# Designing a minibinder for a SUKH-4 family immunity protein

The target, a SUKH-4 family immunity protein from Streptomyces or possibly one domain of it: MNRSDLIRIFGPALAPVLRPDEVPGQVMEDRARFTLQSIGVPTSVGDAVVTDLHDMTPVREFLNGITLPIWAQSQHILKLGLFLDSFLCLNGFDGSVILLTRDLDETPTALSSDLYSFVCILVAVSESVYRGEGPDSLDISALVERIDPGSQSASSTWQELADRLAG

The starting binder, 77 residues long: LRRRRGLSREEEAVLDAAWKLLAFPDPAEQEKLVERAKKNPKSAEVLYEFLKEVADSQHPKVRYIAQIGIEELEAFR

Folding the sequences together gives this model.
Amino acid sequence: MNRSDLIRIFGPALAPVLRPDEVPGQVMEDRARFTLQSIGVPTSVGDAVVTDLHDMTPVREFLNGITLPIWAQSQHILKLGLFLDSFLCLNGFDGSVILLTRDLDETPTALSSDLYSFVCILVAVSESVYRGEGPDSLDISALVERIDPGSQSASSTWQELADRLAG
Amino acid sequence: LRRRRGLSREEEAVLDAAWKLLAFPDPAEQEKLVERAKKNPKSAEVLYEFLKEVADSQHPKVRYIAQIGIEELEAFR
């Protein structure tokens, strides 16, 4: 998947990239930096996924006053936006994409192993919904395994997104 | 945590909306949320307790949203 593919689906205004000086220093993982600068991240998918690349604040600073689980206290855990009813977070150290739910679980809810894979899965889910055929046309588990092998624990969360978008 | 307390669907929805409001603070959405919560005392109570947890946030927009919501809910109580 490349910049042109993302623009075709969302339009250039709704899939921004960052200039090098806009990428937070906490984003150390190379594929995440490449995705932010050269691919883009959709700003909105059906009001169910919302991002703001220009406000990637460490969640510990954003949510100070709330007792966060230990994993969310790292300065590398940045708020990327919202995914359904949860904070969409980027781990700037390893590039993984995770959810901080209101339940504040001690184990993070993994969504993808890296930001590039997150964008690829998001695009594929969005395309499948827009071009959805019959009720058996979408296999989220197979999609996740194909794009991001080993992230099967995230399949139910991606399915919930697909269901929300199909509405 | 809060979901484990046996809250109603409406109370959970109010807290879900509050969680989302912290991620993208918006005074118009905060106003809608407070008015929604005022429709029953338990929803107003759970929203009030939630906002008090972030009332001293170092993030100016979060602090503002929480303070305004707390003031409106205190007047309702």
């Amino acid at each position: 998947m490349n910049r042109s593919d993302l623009i075709r689906i969302f339009g250039p205004a709704l899939a921004p990239v960052l200039r090098p000086d806009e990428v937070p220093g906490q984003v150390m993982e190379d594929r995440a930096r490449f995705t932010l600068q050269s691919i883009g991240v959709p700003t909105s998918v059906g009001d169910a996924v919302v991002t703001d690349l220009h406000d990637m604040t460490p969640v510990r600073e954003f949510l100070n006053g709330i007792t966060l689980p230990i994993w969310a206290q790292s300065q590398h855990i940045l708020k990327l936006g919202l995914f359904l009813d949860s904070f969409l977070c980027l781990n700037g150290f390893d590039g993984s994409v995770i959810l901080l739910t209101r339940d504040l679980d001690e184990t993070p809810t993994a969504l993808s192993s890296d930001l590039y894979s997150f964008v690829c899965i998001l695009v594929a889910v969005s395309e499948s919904v827009y071009r959805g055929e019959g009720p058996d046309s979408l296999d989220i588990s197979a999609l996740v395994e194909r794009i991001d092998p080993g992230s099967q624990s995230a399949s139910s969360t991606w399915q919930e997104l697909a269901d929300r978008l199909a509405g | 945590l809060r979901r484990r307390r046996g809250l109603s669907r409406e109370e959970e929805a109010v807290l879900d909306a509050a969680w989302k409001l912290l991620a993208f603070p918006d005074p118009a959405e905060q106003e809608k949320l407070v008015e929604r919560a005022k429709k029953n005392p338990k929803s107003a109570e759970v929203l009030y307790e939630f906002l008090k947890e972030v009332a001293d946030s170092q993030h100016p927009k979060v602090r503002y949203i929480a303070q305004i919501g707390i003031e409106e809910l205190e007047a309702f109580r």

The site combines a hydrophobic patch (target F62, L63, I66, L82, F87 and L100) with charged loop residues such as D55, D85, R102 and D103. The binder meets it mainly through helix 1 and the loop between helices 3 and 4.

All structures and effects on binding here are computed by a prediction model, and none is measured in a laboratory. Each trial alters the best design so far, called the parent, and every change is made in the binder.

## Trial 1

What does L1F do? The N-terminal leucine only grazes target L104.

The variant ranks about level with the parent, which stays. F1 lies against target I66 and R102 and hydrogen-bonds to R102 through its backbone, while binder R2 gains a hydrogen bond to the target's D103 backbone. Contacts from a probably mobile chain end may be worth little.

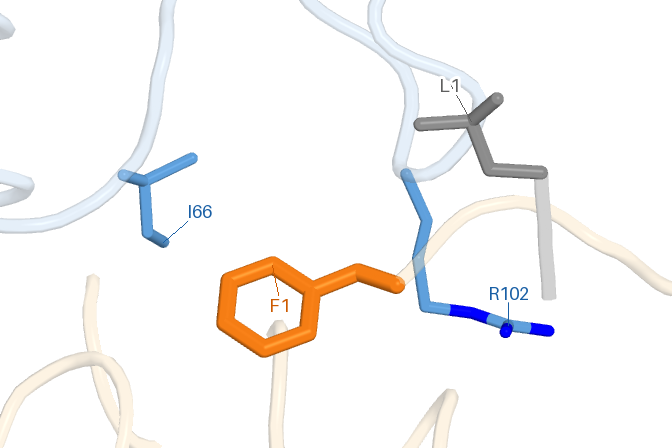
L1F beside target I66 and R102, with the old binder laid onto the new pose, the old side chain gray, the new one orange and target residues blue. Throughout, dashed lines are the polar contacts of just the one model drawn; the text follows the consensus of the predictions, so the two can differ.

## Trial 2

How do D16Y and A23L fare together? In helix 1, D16 forms a salt bridge with target R102 and lies near the like-charged D85. A23 nestles against target L82 and F87, its backbone hydrogen-bonded to K79.

The pair ranks far worse and is dropped. No reliable pose emerges. Tyrosine gives up the salt bridge and leucine may crowd the space around alanine, so either could be responsible.

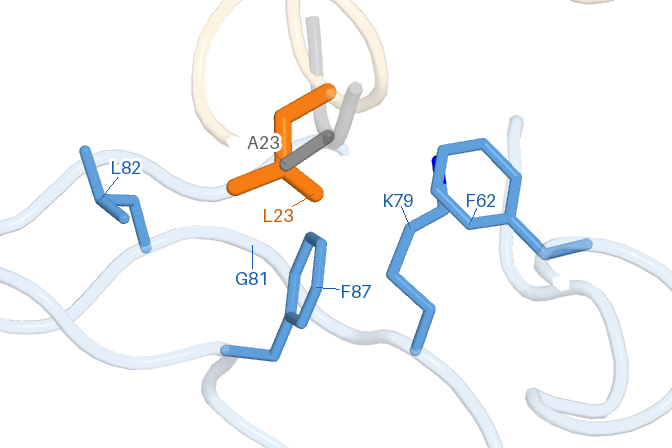
A23L with target F62, K79, G81, L82 and F87.

## Trial 3

What follows from L22I with A23E? In helix 1, L22 rests on target L63, and A23 on target L82 and F87.

Predicted binding falls sharply, so the parent stays. The model cannot place this variant with confidence. Glutamate would push a larger, charged group against hydrophobic residues, though the β-branched isoleucine may also suit the helix less well.

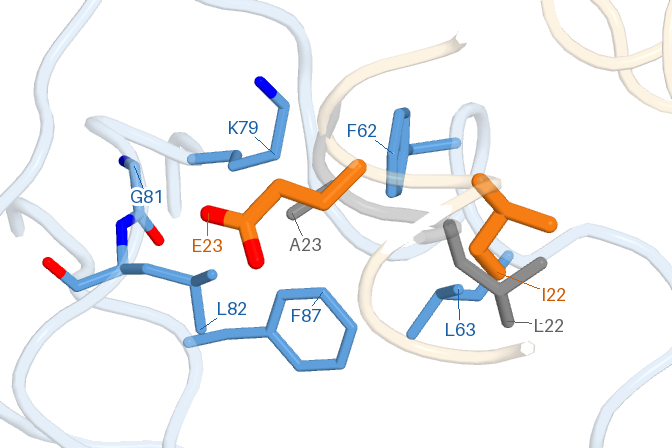
A23E and L22I with target F62, L63, K79, L82 and F87.

## Trial 4

What about W19Y with A23V? W19, in helix 1, spreads across target L63, F87, L100, T101, R102 and L104 and hydrogen-bonds to the L100 backbone. A23 sits one turn along, on target L82 and F87.

This variant ranks much worse and is discarded. Its pose is uncertain. Tyrosine covers less surface than tryptophan, and valine needs more room than alanine, but their effects cannot be separated.

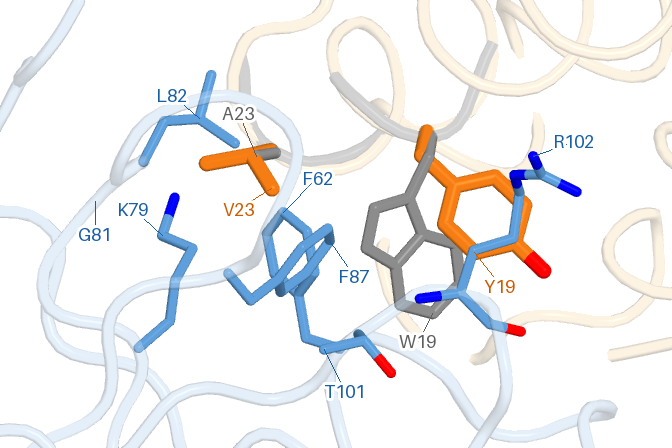
W19Y and A23V, laid onto the parent's pose, near target L82, F87, T101 and R102.

## Trial 5

What happens with E31R? This helix 2 glutamate has no consistent contact with the target.

The change is predicted to boost binding, and the variant becomes the parent. R31 makes no lasting contact either, so contacts do not explain the gain. An effect on the binder's own fold or overall charge is possible.

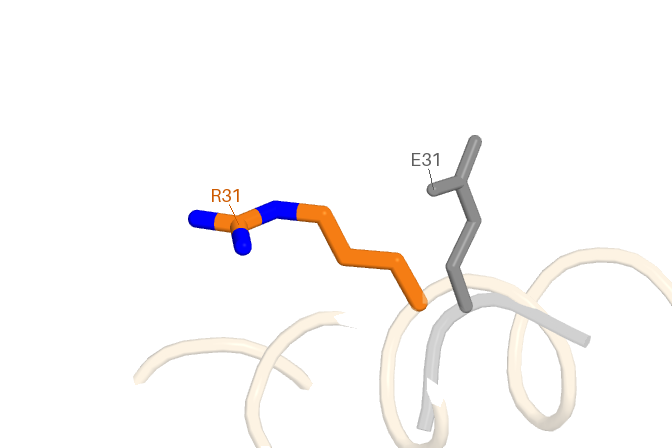
E31R, with no target residue close enough to be drawn.

## Trial 6

How does the binder take E12D and A23D? E12, in helix 1, pairs with target R102, while A23 faces target L82 and F87.

The design ranks far below the parent and is set aside. No dependable pose is found. A shorter acid at position 12 may struggle to reach R102. Leucine, glutamate, valine and aspartate at position 23 have now all accompanied a collapse, suggesting little spare room, although none appears alone.

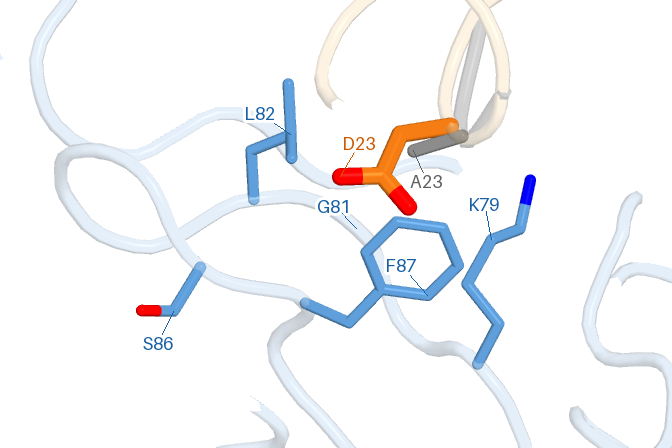
A23D, laid onto the parent's pose, near target K79, G81, L82, S86 and F87.

## Trial 7

What comes of L1I plus L15V? L1 brushes target I66 and R102 to L104, and L15, in helix 1, leans on target R102.

Predicted binding is essentially unchanged, and the parent is retained. I1 touches target I66 and L104, with a backbone hydrogen bond to R102, and V15 still reaches R102. Binder W19 trades its contact with target L104 for a hydrogen bond to the D85 backbone. Both altered positions seem to accept a similar hydrophobic residue.

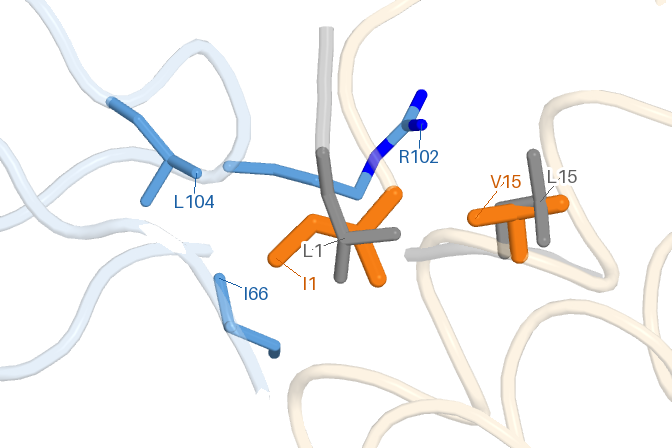
L1I and L15V with target I66, R102 and L104.

## Trial 8

What does V54T do? This helix 3 valine sits against target I66.

The ranking hardly moves, so valine stays. T54 keeps the same contact, probably because threonine has nearly the same branched shape and this spot tolerates a hydroxyl.

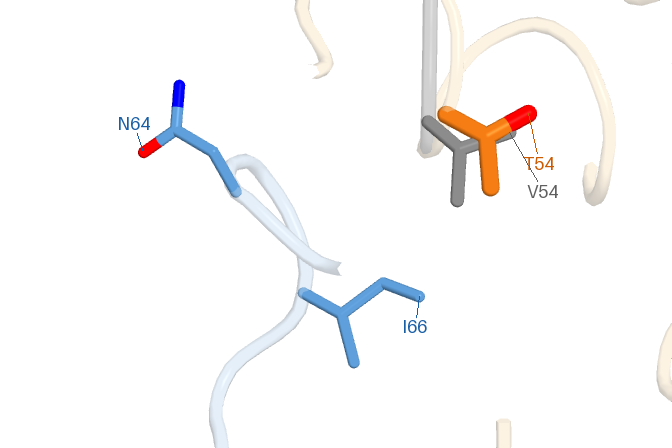
V54T with target N64 and I66.

## Trial 9

How do R3K and L22R fare? R3, in the N-terminal loop, forms a salt bridge with target D103 close to the like-charged R102. L22 lies on target L63 and F87.

Together they are predicted to diminish binding greatly, and neither is kept. K3 has no stable contact, and binder V62 leaves target F62. R22 still touches L63 and F87, but brings a charge to that hydrophobic surface. That mismatch, the lost salt bridge or both could explain the drop.

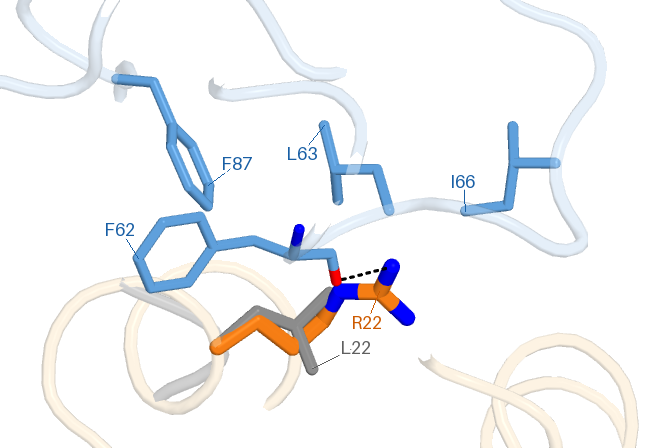
L22R with target F62, L63, I66 and F87.

## Trial 10

What results from L1F with H59K? L1 lightly touches target I66 and R102 to L104. H59, in the loop before helix 4, rests on target F62.

The pair ranks better and gives the new parent. K59 keeps the F62 contact and adds a salt bridge to target D55, despite the nearby positive K79. F1 settles on target I66, and binder R2 hydrogen-bonds to the L104 backbone, while binder W19 loses target L63 and binder V62 loses target F62. Since L1F was neutral on an earlier parent, the lysine is the likelier contributor, though it is not tested alone.

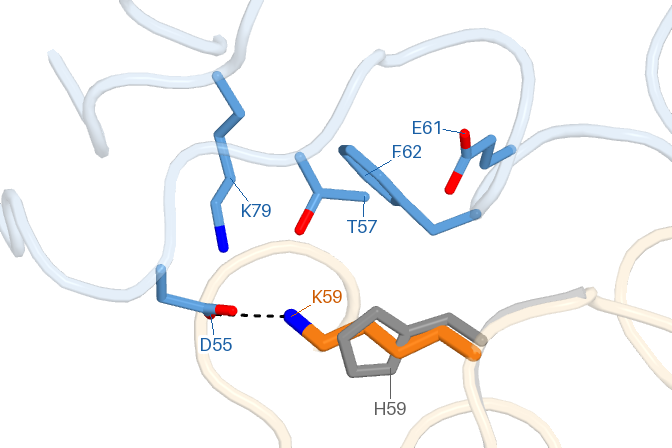
H59K with target D55, T57, E61, F62 and K79.

## Trial 11

What about F24M and E53K? F24, just after helix 1, covers target V50, T51, D52, G81 and L82. E53, in helix 3, skims target G65 and I66.

The variant ranks much like the parent and is not adopted. M24 retains only L82, K53 remains marginal, and binder A23 now presses against target K79. The ring's wider coverage may be dispensable, unless the other differences offset its loss.

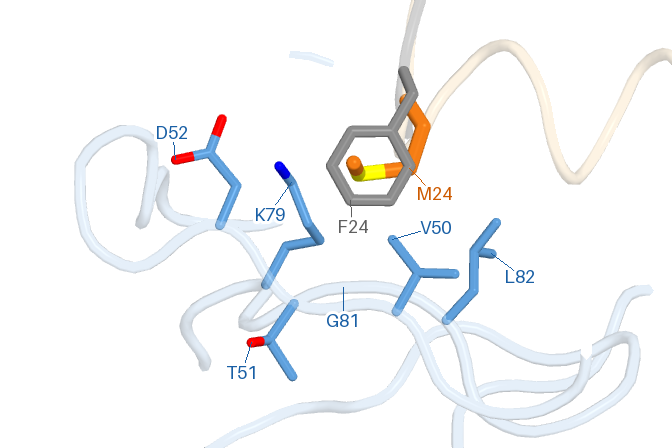
F24M with target V50, T51, D52, K79, G81 and L82.

## Trial 12

What do F1L and K20H do? F1 contacts target I66. K20, in helix 1, runs along target L82 and forms a salt bridge with D85.

A large loss of binding is predicted, and the parent stands. H20 touches L82 and D85 without the salt bridge, as suits a shorter, mostly neutral residue. L1 makes only glancing contact, and binder R2 and R3 lose their salt bridges to target E106 and D103. Position 1 has been tolerant, which casts suspicion on K20H, but the loosened N-terminus may share the blame.

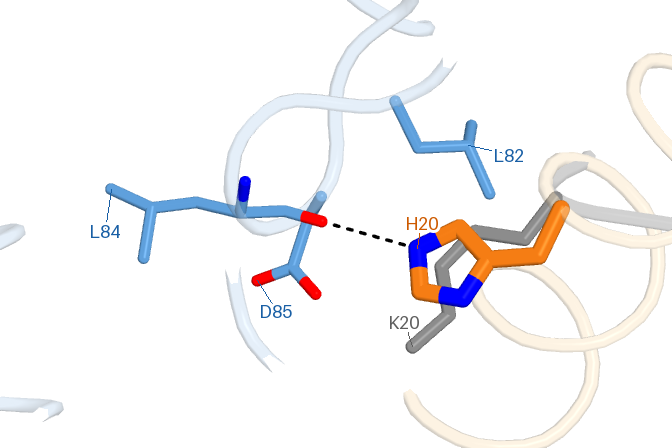
K20H with target L82, L84 and D85.

## Trial 13

How does D16P with W19F turn out? D16 pairs with target R102, and W19 spans target F87, L100 to R102 and L104.

The ranking is far worse, so both changes are dropped. The model finds no trustworthy pose. Proline removes the acid and probably disrupts helix 1, while phenylalanine offers a smaller ring with no hydrogen-bond donor. Either might suffice.

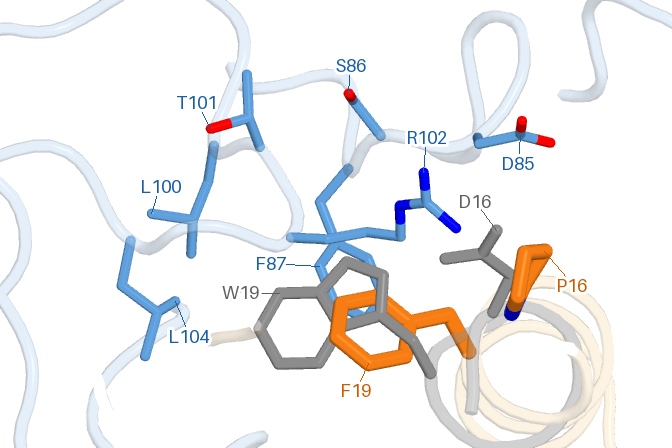
W19F and D16P with target D85, F87, L100, R102 and L104.

## Trial 14

What happens with S57F? This serine, in the loop after helix 3, touches target F62 and hydrogen-bonds to its backbone.

The change is predicted to diminish binding severely and is not kept. F57 lies on target G65 instead, with a backbone hydrogen bond to N64. Further off, binder W19 loses target L100, and binder A23 loses its bond to target K79. Replacing a small hydroxyl with a bulky ring probably both breaks a local anchor and shifts the binder.

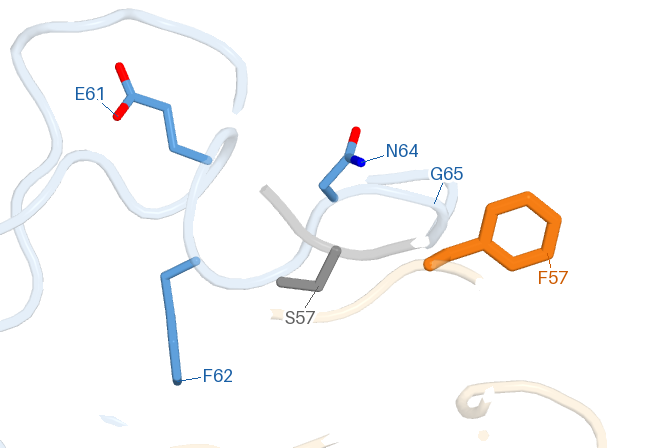
S57F with target E61, F62, N64 and G65.

## Trial 15

What does Y64E do? The binder's Y64, in helix 4, makes no regular contact with the target.

Predicted binding holds steady, and the parent remains. E64 also stays clear of the target, which probably explains the tolerance. Binder R2 and R3 lose some contacts with target D103 and L104, while F1 gains one with R102.

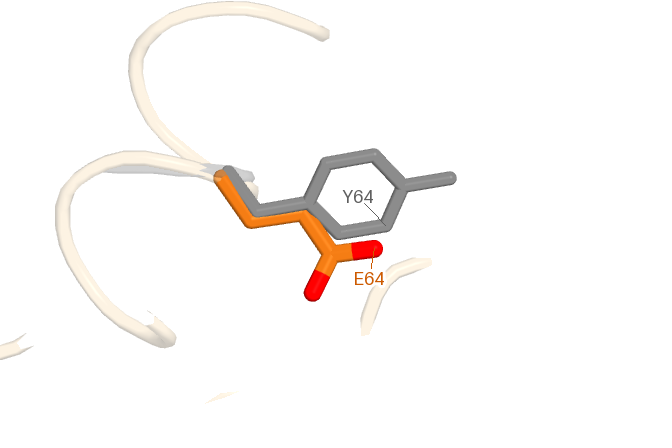
Y64E, with no target residue close enough to be drawn.

## Trial 16

How do N40D and Q58N fare? Loop residue N40 has no persistent target contact. Q58, in the loop after helix 3, lies against target E61 and N64 and hydrogen-bonds to both through its backbone.

The pair ranks better and is carried forward. N58 hydrogen-bonds to the target's E61 backbone and keeps the bond to N64, while D40 remains off the interface. Binder W19 regains its hydrogen bond to the L100 backbone. The shorter amide may fit the target more neatly, but N40D could also contribute.

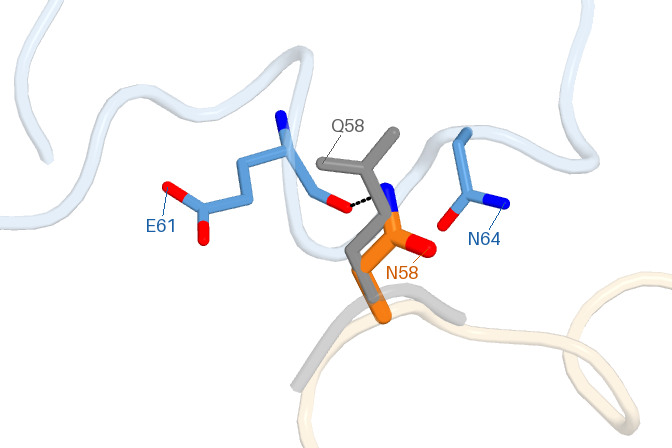
Q58N with target E61 and N64.

## The final design

The best design overall carries L1F, E31R, N40D, Q58N and H59K. It ranks far better than the start, and its interface is predicted with confidence.

Its sequence: FRRRRGLSREEEAVLDAAWKLLAFPDPAEQRKLVERAKKDPKSAEVLYEFLKEVADSNKPKVRYIAQIGIEELEAFR

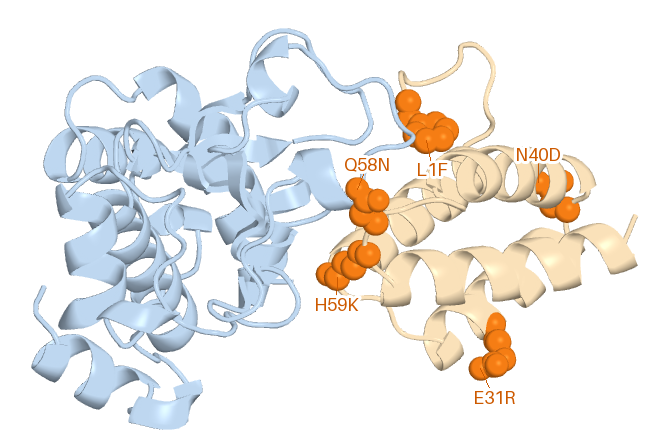
The final complex, with the target pale blue, the binder pale orange and side chains that differ from the start as orange spheres.

## What this target wants from a binder

The predictions favor a hydrophobic helix face over target L82, F87 and L100, with a broad tryptophan at binder position 19, leucine at 22 and a small alanine at 23. Around it they favor complementary charges: binder E12 and D16 for target R102, K20 for D85, and R3 for D103. These positions were changed only in pairs, so their individual importance is inferred.

In the loop after helix 3, the favored binder residues are a small hydrogen-bonding serine at 57, asparagine at 58 for the target's E61 backbone, and lysine at 59 to lie on target F62 and reach D55. Binder positions 1, 15, 24, 53, 54 and 64 tolerate the replacements tried, and arginine is preferred at 31 for reasons the contacts do not show.

The clearest thing to avoid is a bulky ring at binder position 57. The predictions also argue against enlarging A23, shrinking W19, putting charge on the hydrophobic patch, placing proline in helix 1 or giving up that helix's salt bridges.